Mutations in a minibinder designed against a Paenibacillaceae thioredoxin domain-containing protein

The binder covered a largely helical surface of the target, a thioredoxin domain-containing protein from Paenibacillaceae, where exposed nonpolar side chains lay among charged residues and short stretches of loop. All structures and binding changes described here came from computation, and none was measured experimentally.

Target sequence: MPLKEITEQELLQSLDSNQERQAVLFFTPMCGTCQVGERMLEVVEATGRSVPLYKLNINYAPKLREQWRIESVPGVAVMQGGELLHKEYAMRSVDHLFEYLREDKLYPV

Starting binder sequence: GVREILRKRLGSKVSEEEVDEYARRLRRLLREGDKDRIFAAFAEIAILLVGEGLVSEENFNKLVDEFADNLSEEYIRMLKELAREMEEEYRRRQ

Folding the sequences together gives this model.
Amino acid sequence: MPLKEITEQELLQSLDSNQERQAVLFFTPMCGTCQVGERMLEVVEATGRSVPLYKLNINYAPKLREQWRIESVPGVAVMQGGELLHKEYAMRSVDHLFEYLREDKLYPV
Amino acid sequence: GVREILRKRLGSKVSEEEVDEYARRLRRLLREGDKDRIFAAFAEIAILLVGEGLVSEENFNKLVDEFADNLSEEYIRMLKELAREMEEEYRRRQ
């Protein structure tokens, strides 16, 4: 199933109201590596054991791009309540992606 | 063992070095027995190798069947559906 695309404003509103961990794939259209990365994340989502996953077109995310210093696409950001917990640009292994996206992952405080 | 199965099913378009790497990773995951991570490893093969035309859907499905005891029935169905989608996407690009 395709990842749900979210706008920057929808994500910012979610971060204010939602204290659960979630993750966002930053992408651009016509980016082949972004398409491969998205397919890998769709697999992670299909396990049913990941945090909620979304995608966000970085061209329309200037606030979060600057705030979290998203320097490349594809890039995955894991967050909780507005706090960035992890950034990942290495979209080379589905198993590695799952390791930090699983819902029972413990992040240092 | 695992390397022999991978060499057979991945075919000649996949280098010896790539087969060795997949074998090393898969052996580790099979020892750990985490079906979610084993599923993820096979899904990666479908995305990166079937999706680029290096491994056929048919050979991928045979590979999955070789490891059926290490996967759930649901994961097997999902892997085969994924491989079908990846081969279709590759064919559309040709």

The 94-residue binder faced the target mainly with helix 3, supported by helix 5. It covered target M40, V43, A46, T47, V94 and F98, along with loop residue S93, and formed salt bridges with target R39, R49 and D95. Each mutant was compared with the parent sequence, meaning the best design at that point.

1. The mutant combining E to Q at position 44 with E to L at position 85 was predicted to form a looser complex than the parent sequence. In helix 3, binder Q44 kept the glutamate's contacts with target S93 and V94, including a hydrogen bond to the V94 backbone. In helix 5, binder L85 gave up a salt bridge to target R39, which binder M86 now touched. This comparison could not separate the two mutations.

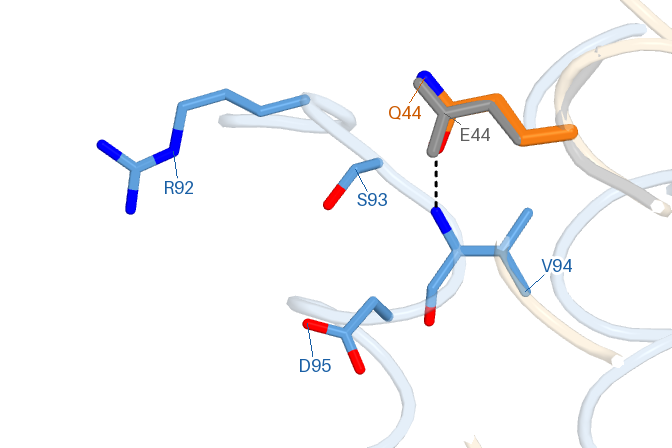
E to Q at binder position 44 beside target R92, S93, V94 and D95, with the old side chain gray, the new one orange and target residues blue. Throughout, dashed lines are the polar contacts of just the one model drawn; the discussion ignores those that don't recur across predictions.

2. M to L at position 86 appeared to hurt predicted binding. Both side chains only grazed target R39 from helix 5, and binder R25 gained a hydrogen bond to target S93. These contacts did not explain the decline.

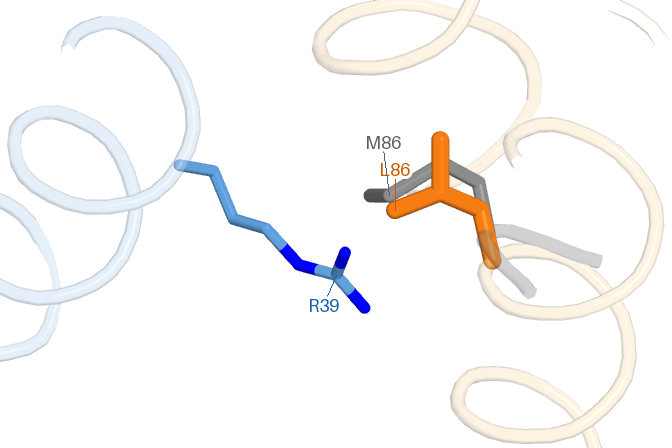
M to L at binder position 86, with target R39.

3. The binder bearing F to H at position 39 underperformed the parent sequence in the prediction. The phenylalanine in helix 3 had rested against target V43 and T47, whereas the histidine found no lasting partner. Binder D36, A40 and L48 also lost contact with target F98, V94 and M40, respectively, although binder D34 gained a salt bridge to target R49. The smaller, more polar ring probably suited this nonpolar patch poorly.

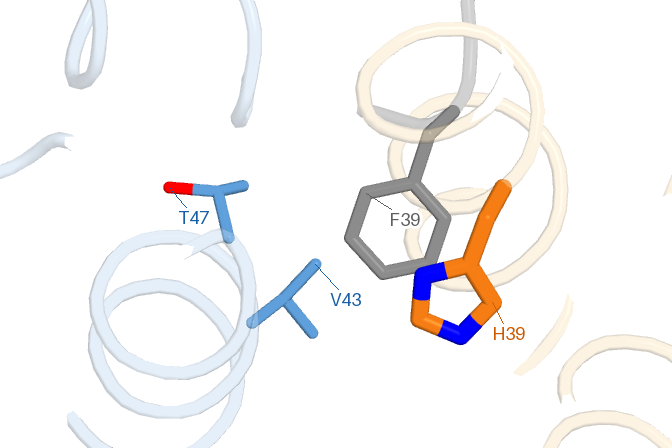
F to H at binder position 39, with target V43 and T47.

4. Y to Q at position 75 brought a predicted loss of affinity. The tyrosine in helix 5 had only brushed target T47, and the glutamine made no consistent contact. Binder F39, M78 and D36 drew away from target T47, A46 and F98, respectively, while D36 reached target T47 and binder D34 paired with target R49. The aromatic ring may have helped to position its neighbors.

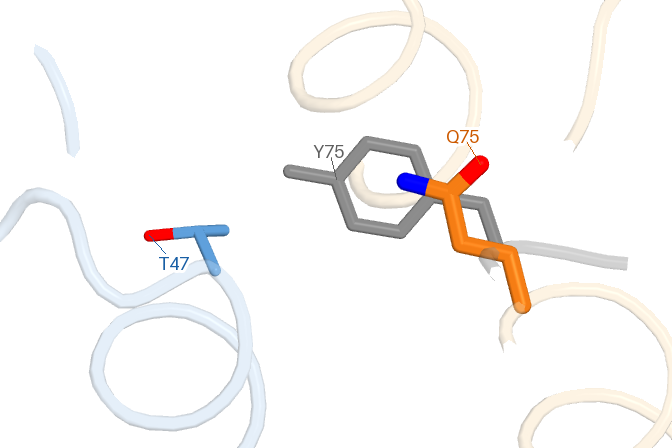
Y to Q at binder position 75, with target T47.

5. Modelled binding was severely impaired by E to R at position 44. The glutamate had sat against target S93 and V94, but with arginine the binder could not be placed reliably, so no new contacts could be assigned. The long side chain may have been too bulky for this site, despite the nearby negative charge of target D95.

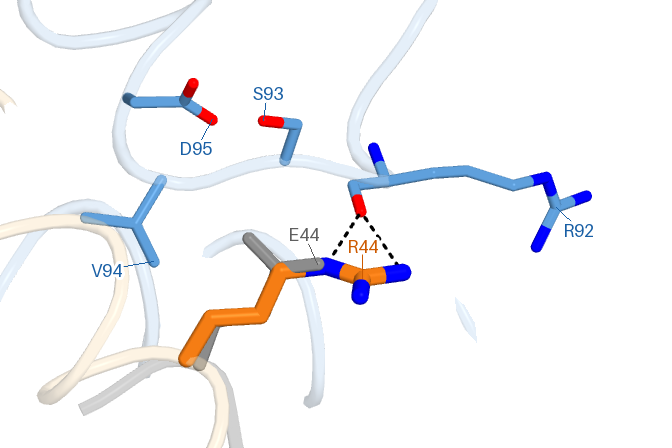
E to R at binder position 44, with target R92, S93, V94 and D95.

6. With A to G at position 43, the complex was predicted to be tighter than that of the parent sequence. The alanine had pressed against target V43, which the glycine scarcely reached, but binder F39, Y75 and M86 gained contacts with target A46, T47 and R39, respectively. Glycine usually destabilizes a helix, yet removing the methyl group may have let helix 3 settle closer to the target. This mutant became the parent sequence.

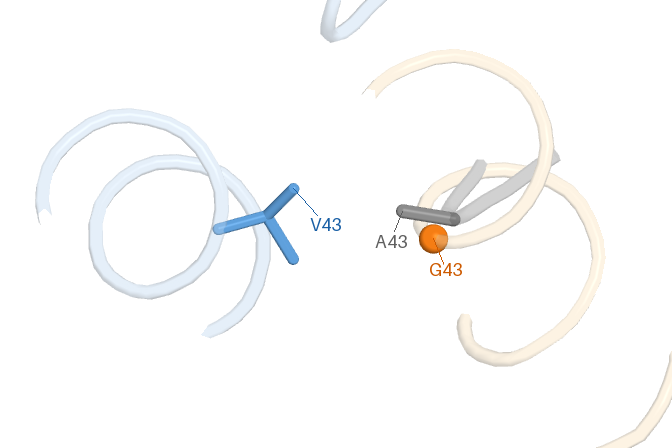
A to G at binder position 43, with target V43.

7. V to I at position 50 seemed not to matter for computed binding. Neither side chain engaged the target consistently from this part of helix 3, so the extra carbon presumably had nothing to contribute. Valine was retained.

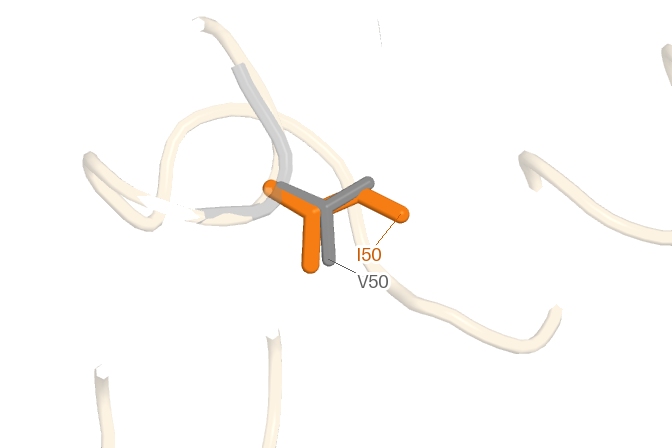
V to I at binder position 50, with no target residue near enough to be drawn.

8. The binder carrying E to T at position 44 was predicted to outperform the parent sequence. Threonine lay less against target V94 but kept the hydrogen bond to its backbone and the contact with S93, and added a hydrogen bond to target D95. Binder A40 also reached D95, while binder R37 lost its salt bridge to it. A short, uncharged hydroxyl side chain plausibly fitted beside this aspartate better than a long acidic one. The mutation was carried forward.

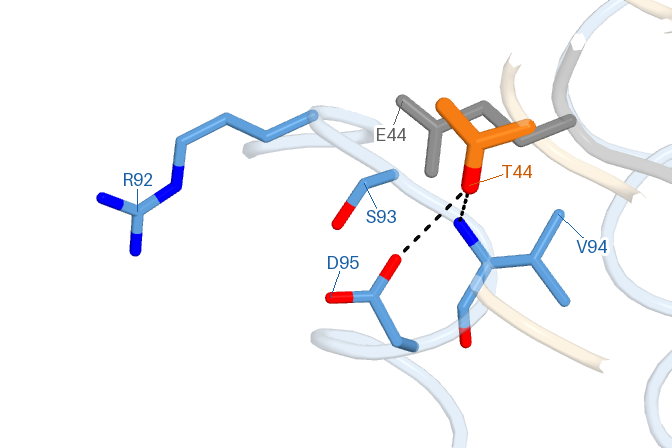
E to T at binder position 44, with target R92, S93, V94 and D95.

9. R to K at position 37, together with L to I at position 48, had little apparent effect on predicted affinity. Like the arginine, the lysine touched target F98, formed a salt bridge with E99 and lay near the similarly charged R102. The isoleucine preserved the contact with target M40. Binder T44 lost its hydrogen bond to target D95 without evident cost. Neither of these conservative helix 3 mutations was kept.

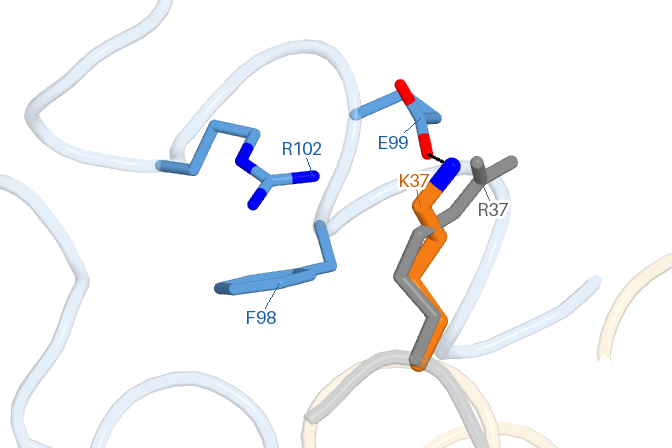
R to K at binder position 37, with target F98, E99 and R102.

10. Predicted binding was essentially unchanged by E to L at position 85 alone, and the glutamate stayed. The salt bridge to target R39 disappeared, as did the contact between binder M78 and target A46, so both seemed dispensable here. This cast suspicion on the glutamine in mutant 1, although that mutant had a different parent sequence.

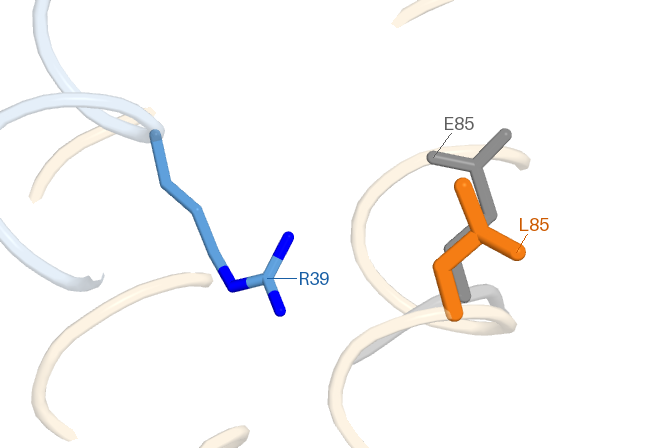
E to L at binder position 85, with target R39.

11. The complex bearing G to V at position 43 was computed to be far looser than that of the parent sequence. The binder's valine pressed against target V43 and V94, which glycine had only skimmed. Binder R37 moved away from target F98 and R102, and binder T44 lost its hydrogen bond to target D95. The branched side chain probably wedged the helix outward, consistent with the earlier preference for glycine over alanine.

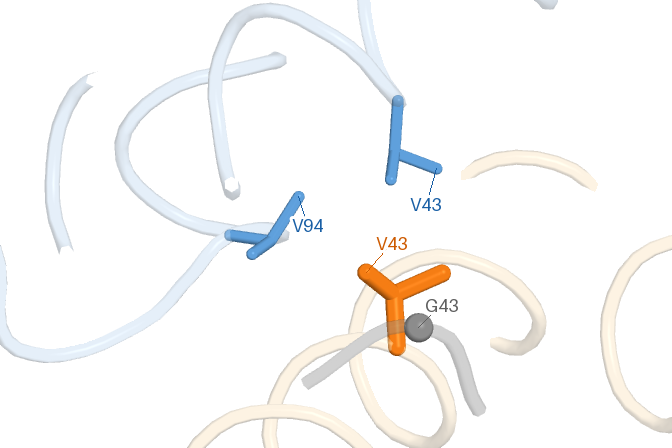
G to V at binder position 43, with target V43 and V94.

12. A to L at position 40 appeared neutral for predicted binding and was not adopted. Alanine had touched target V94 and D95, and leucine additionally reached target V43, V44, T47 and F98, while binder D36 lost contact with F98. This mostly nonpolar hollow seemed to accept a larger side chain, but the wider contact brought no clear benefit.

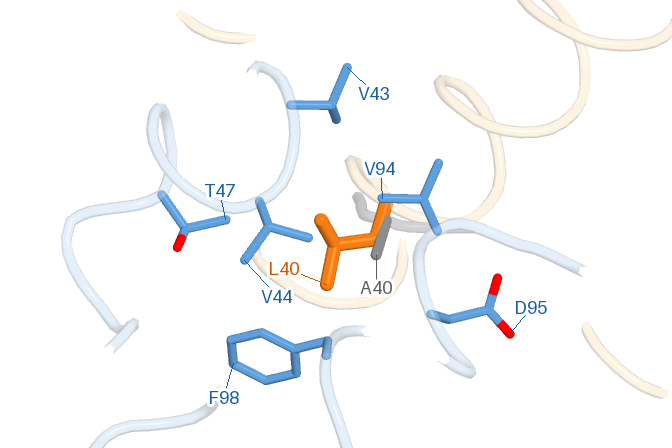
A to L at binder position 40, with target V43, V44, T47, V94, D95 and F98.

13. The binder with T to D at position 44 fell short of the parent sequence in the prediction. Aspartate touched target S93 and V94 and accepted hydrogen bonds from the backbone of V94 and D95, and binder R37 regained its salt bridge to D95. Placing a carboxylate beside the acidic D95, and partly shielding it from water, may have cost more than these bonds returned.

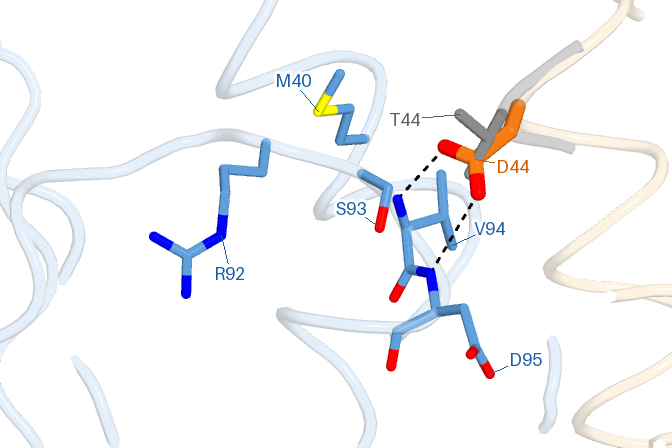
T to D at binder position 44, with target M40, R92, S93, V94 and D95.

14. L to Y at position 29, combined with A to M at position 40, gave a predicted gain in affinity. In helix 2, the leucine had hardly reached target D95, whereas the tyrosine lay against it and formed a hydrogen bond. The methionine added target T47 and F98 to the alanine's contacts with V94 and D95. Binder D36 lost contact with F98, and binder T44 lost its hydrogen bond to D95. Either mutation could have contributed, and both entered the parent sequence.

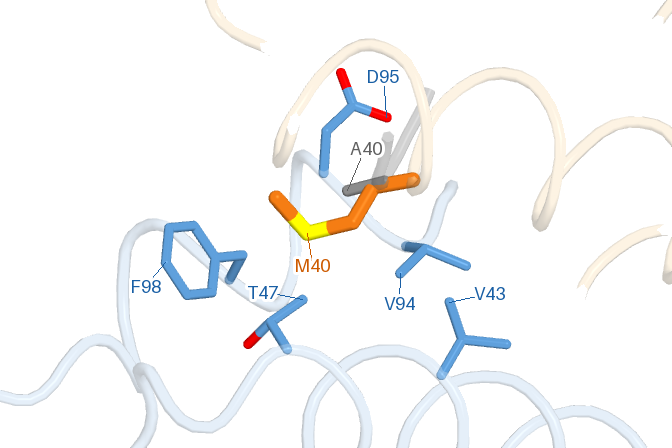
A to M at binder position 40, with target V43, T47, V94, D95 and F98.

15. Modelled binding stayed about the same with L to S at position 82. The leucine in helix 5 had made only glancing contact with target R39 and V43, and the serine made none that persisted. The position appeared peripheral, and leucine was retained.

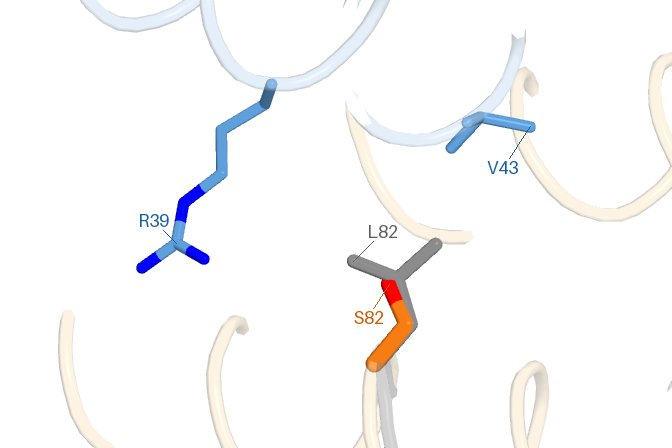
L to S at binder position 82, with target R39 and V43.

16. With M to L at position 40, the complex was predicted to be about as tight as that of the parent sequence. Leucine kept the methionine's contacts with target T47, V94, D95 and F98 and added V43 and V44. Because leucine had also matched alanine in mutant 12, binder Y29 was the likelier source of the gain in mutant 14. Methionine was kept.

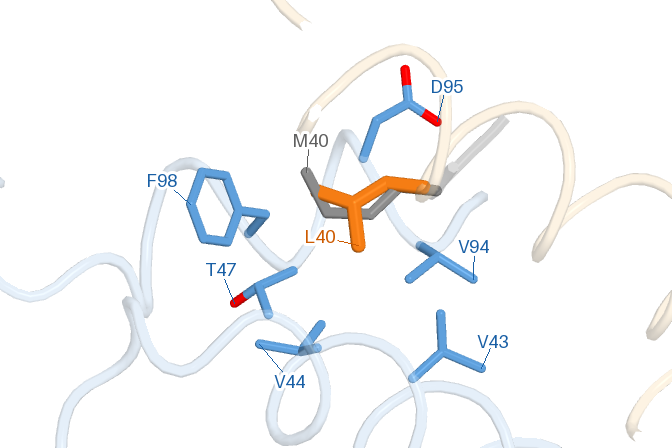
M to L at binder position 40, with target V43, V44, T47, V94, D95 and F98.

17. L to F at position 48 seemed to make no difference to predicted binding and was not adopted. Phenylalanine maintained the contact with target M40 and also reached target V36. The site apparently tolerated several hydrophobic shapes without rewarding extra bulk.

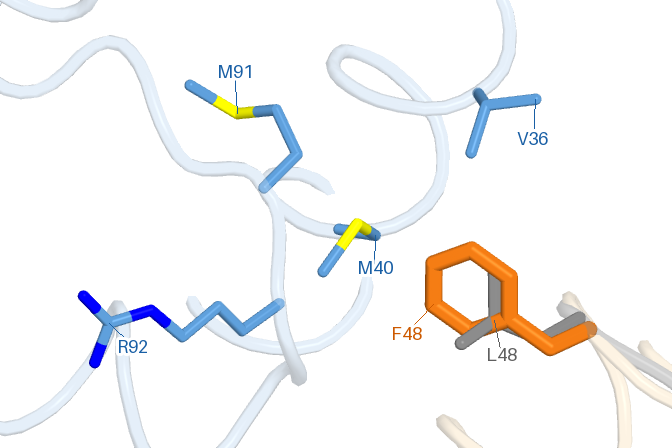
L to F at binder position 48, with target V36, M40, M91 and R92.

The best design was mutant 14, which carried L to Y at position 29, A to M at position 40, A to G at position 43 and E to T at position 44. It was predicted to bind far better than the starting design, and its interface was modelled with confidence.

Final binder sequence: GVREILRKRLGSKVSEEEVDEYARRLRRYLREGDKDRIFMAFGTIAILLVGEGLVSEENFNKLVDEFADNLSEEYIRMLKELAREMEEEYRRRQ

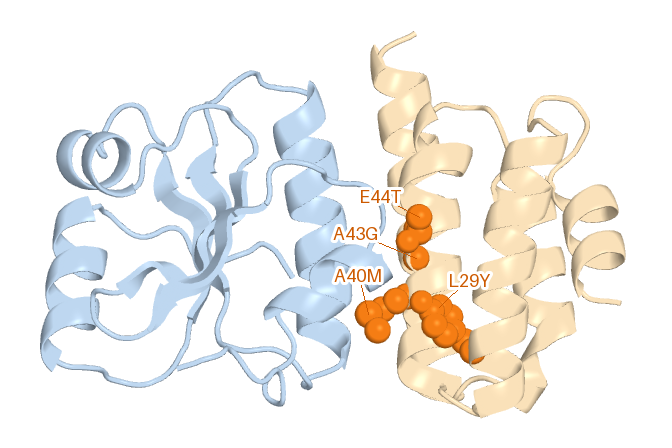
The final complex, with the target pale blue, the binder pale orange and side chains that differ from the start shown as orange spheres.

Overall, the predictions favored a binder whose helix 3 could lie close against this target. They preferred glycine at binder position 43, opposite target V43 and V94, and a short, neutral threonine at position 44, bonded to the backbone of target V94. Phenylalanine at binder position 39 covered target V43, A46 and T47, with tyrosine preferred at position 75 and methionine at position 86. Tyrosine at binder position 29, hydrogen bonded to target D95, was probably also beneficial.

Binder positions 40 and 48 accepted several hydrophobic side chains, and positions 50, 82 and 85 tolerated the mutations tried. Salt bridges from binder R25, D36, R37 and E89 to target D95, R49, E99 and R39, respectively, bordered the interface, although their individual worth was not established. The predictions argued against polar replacements for binder F39 or Y75, acidic residues at position 44 and, most strongly, arginine at position 44 or valine at position 43.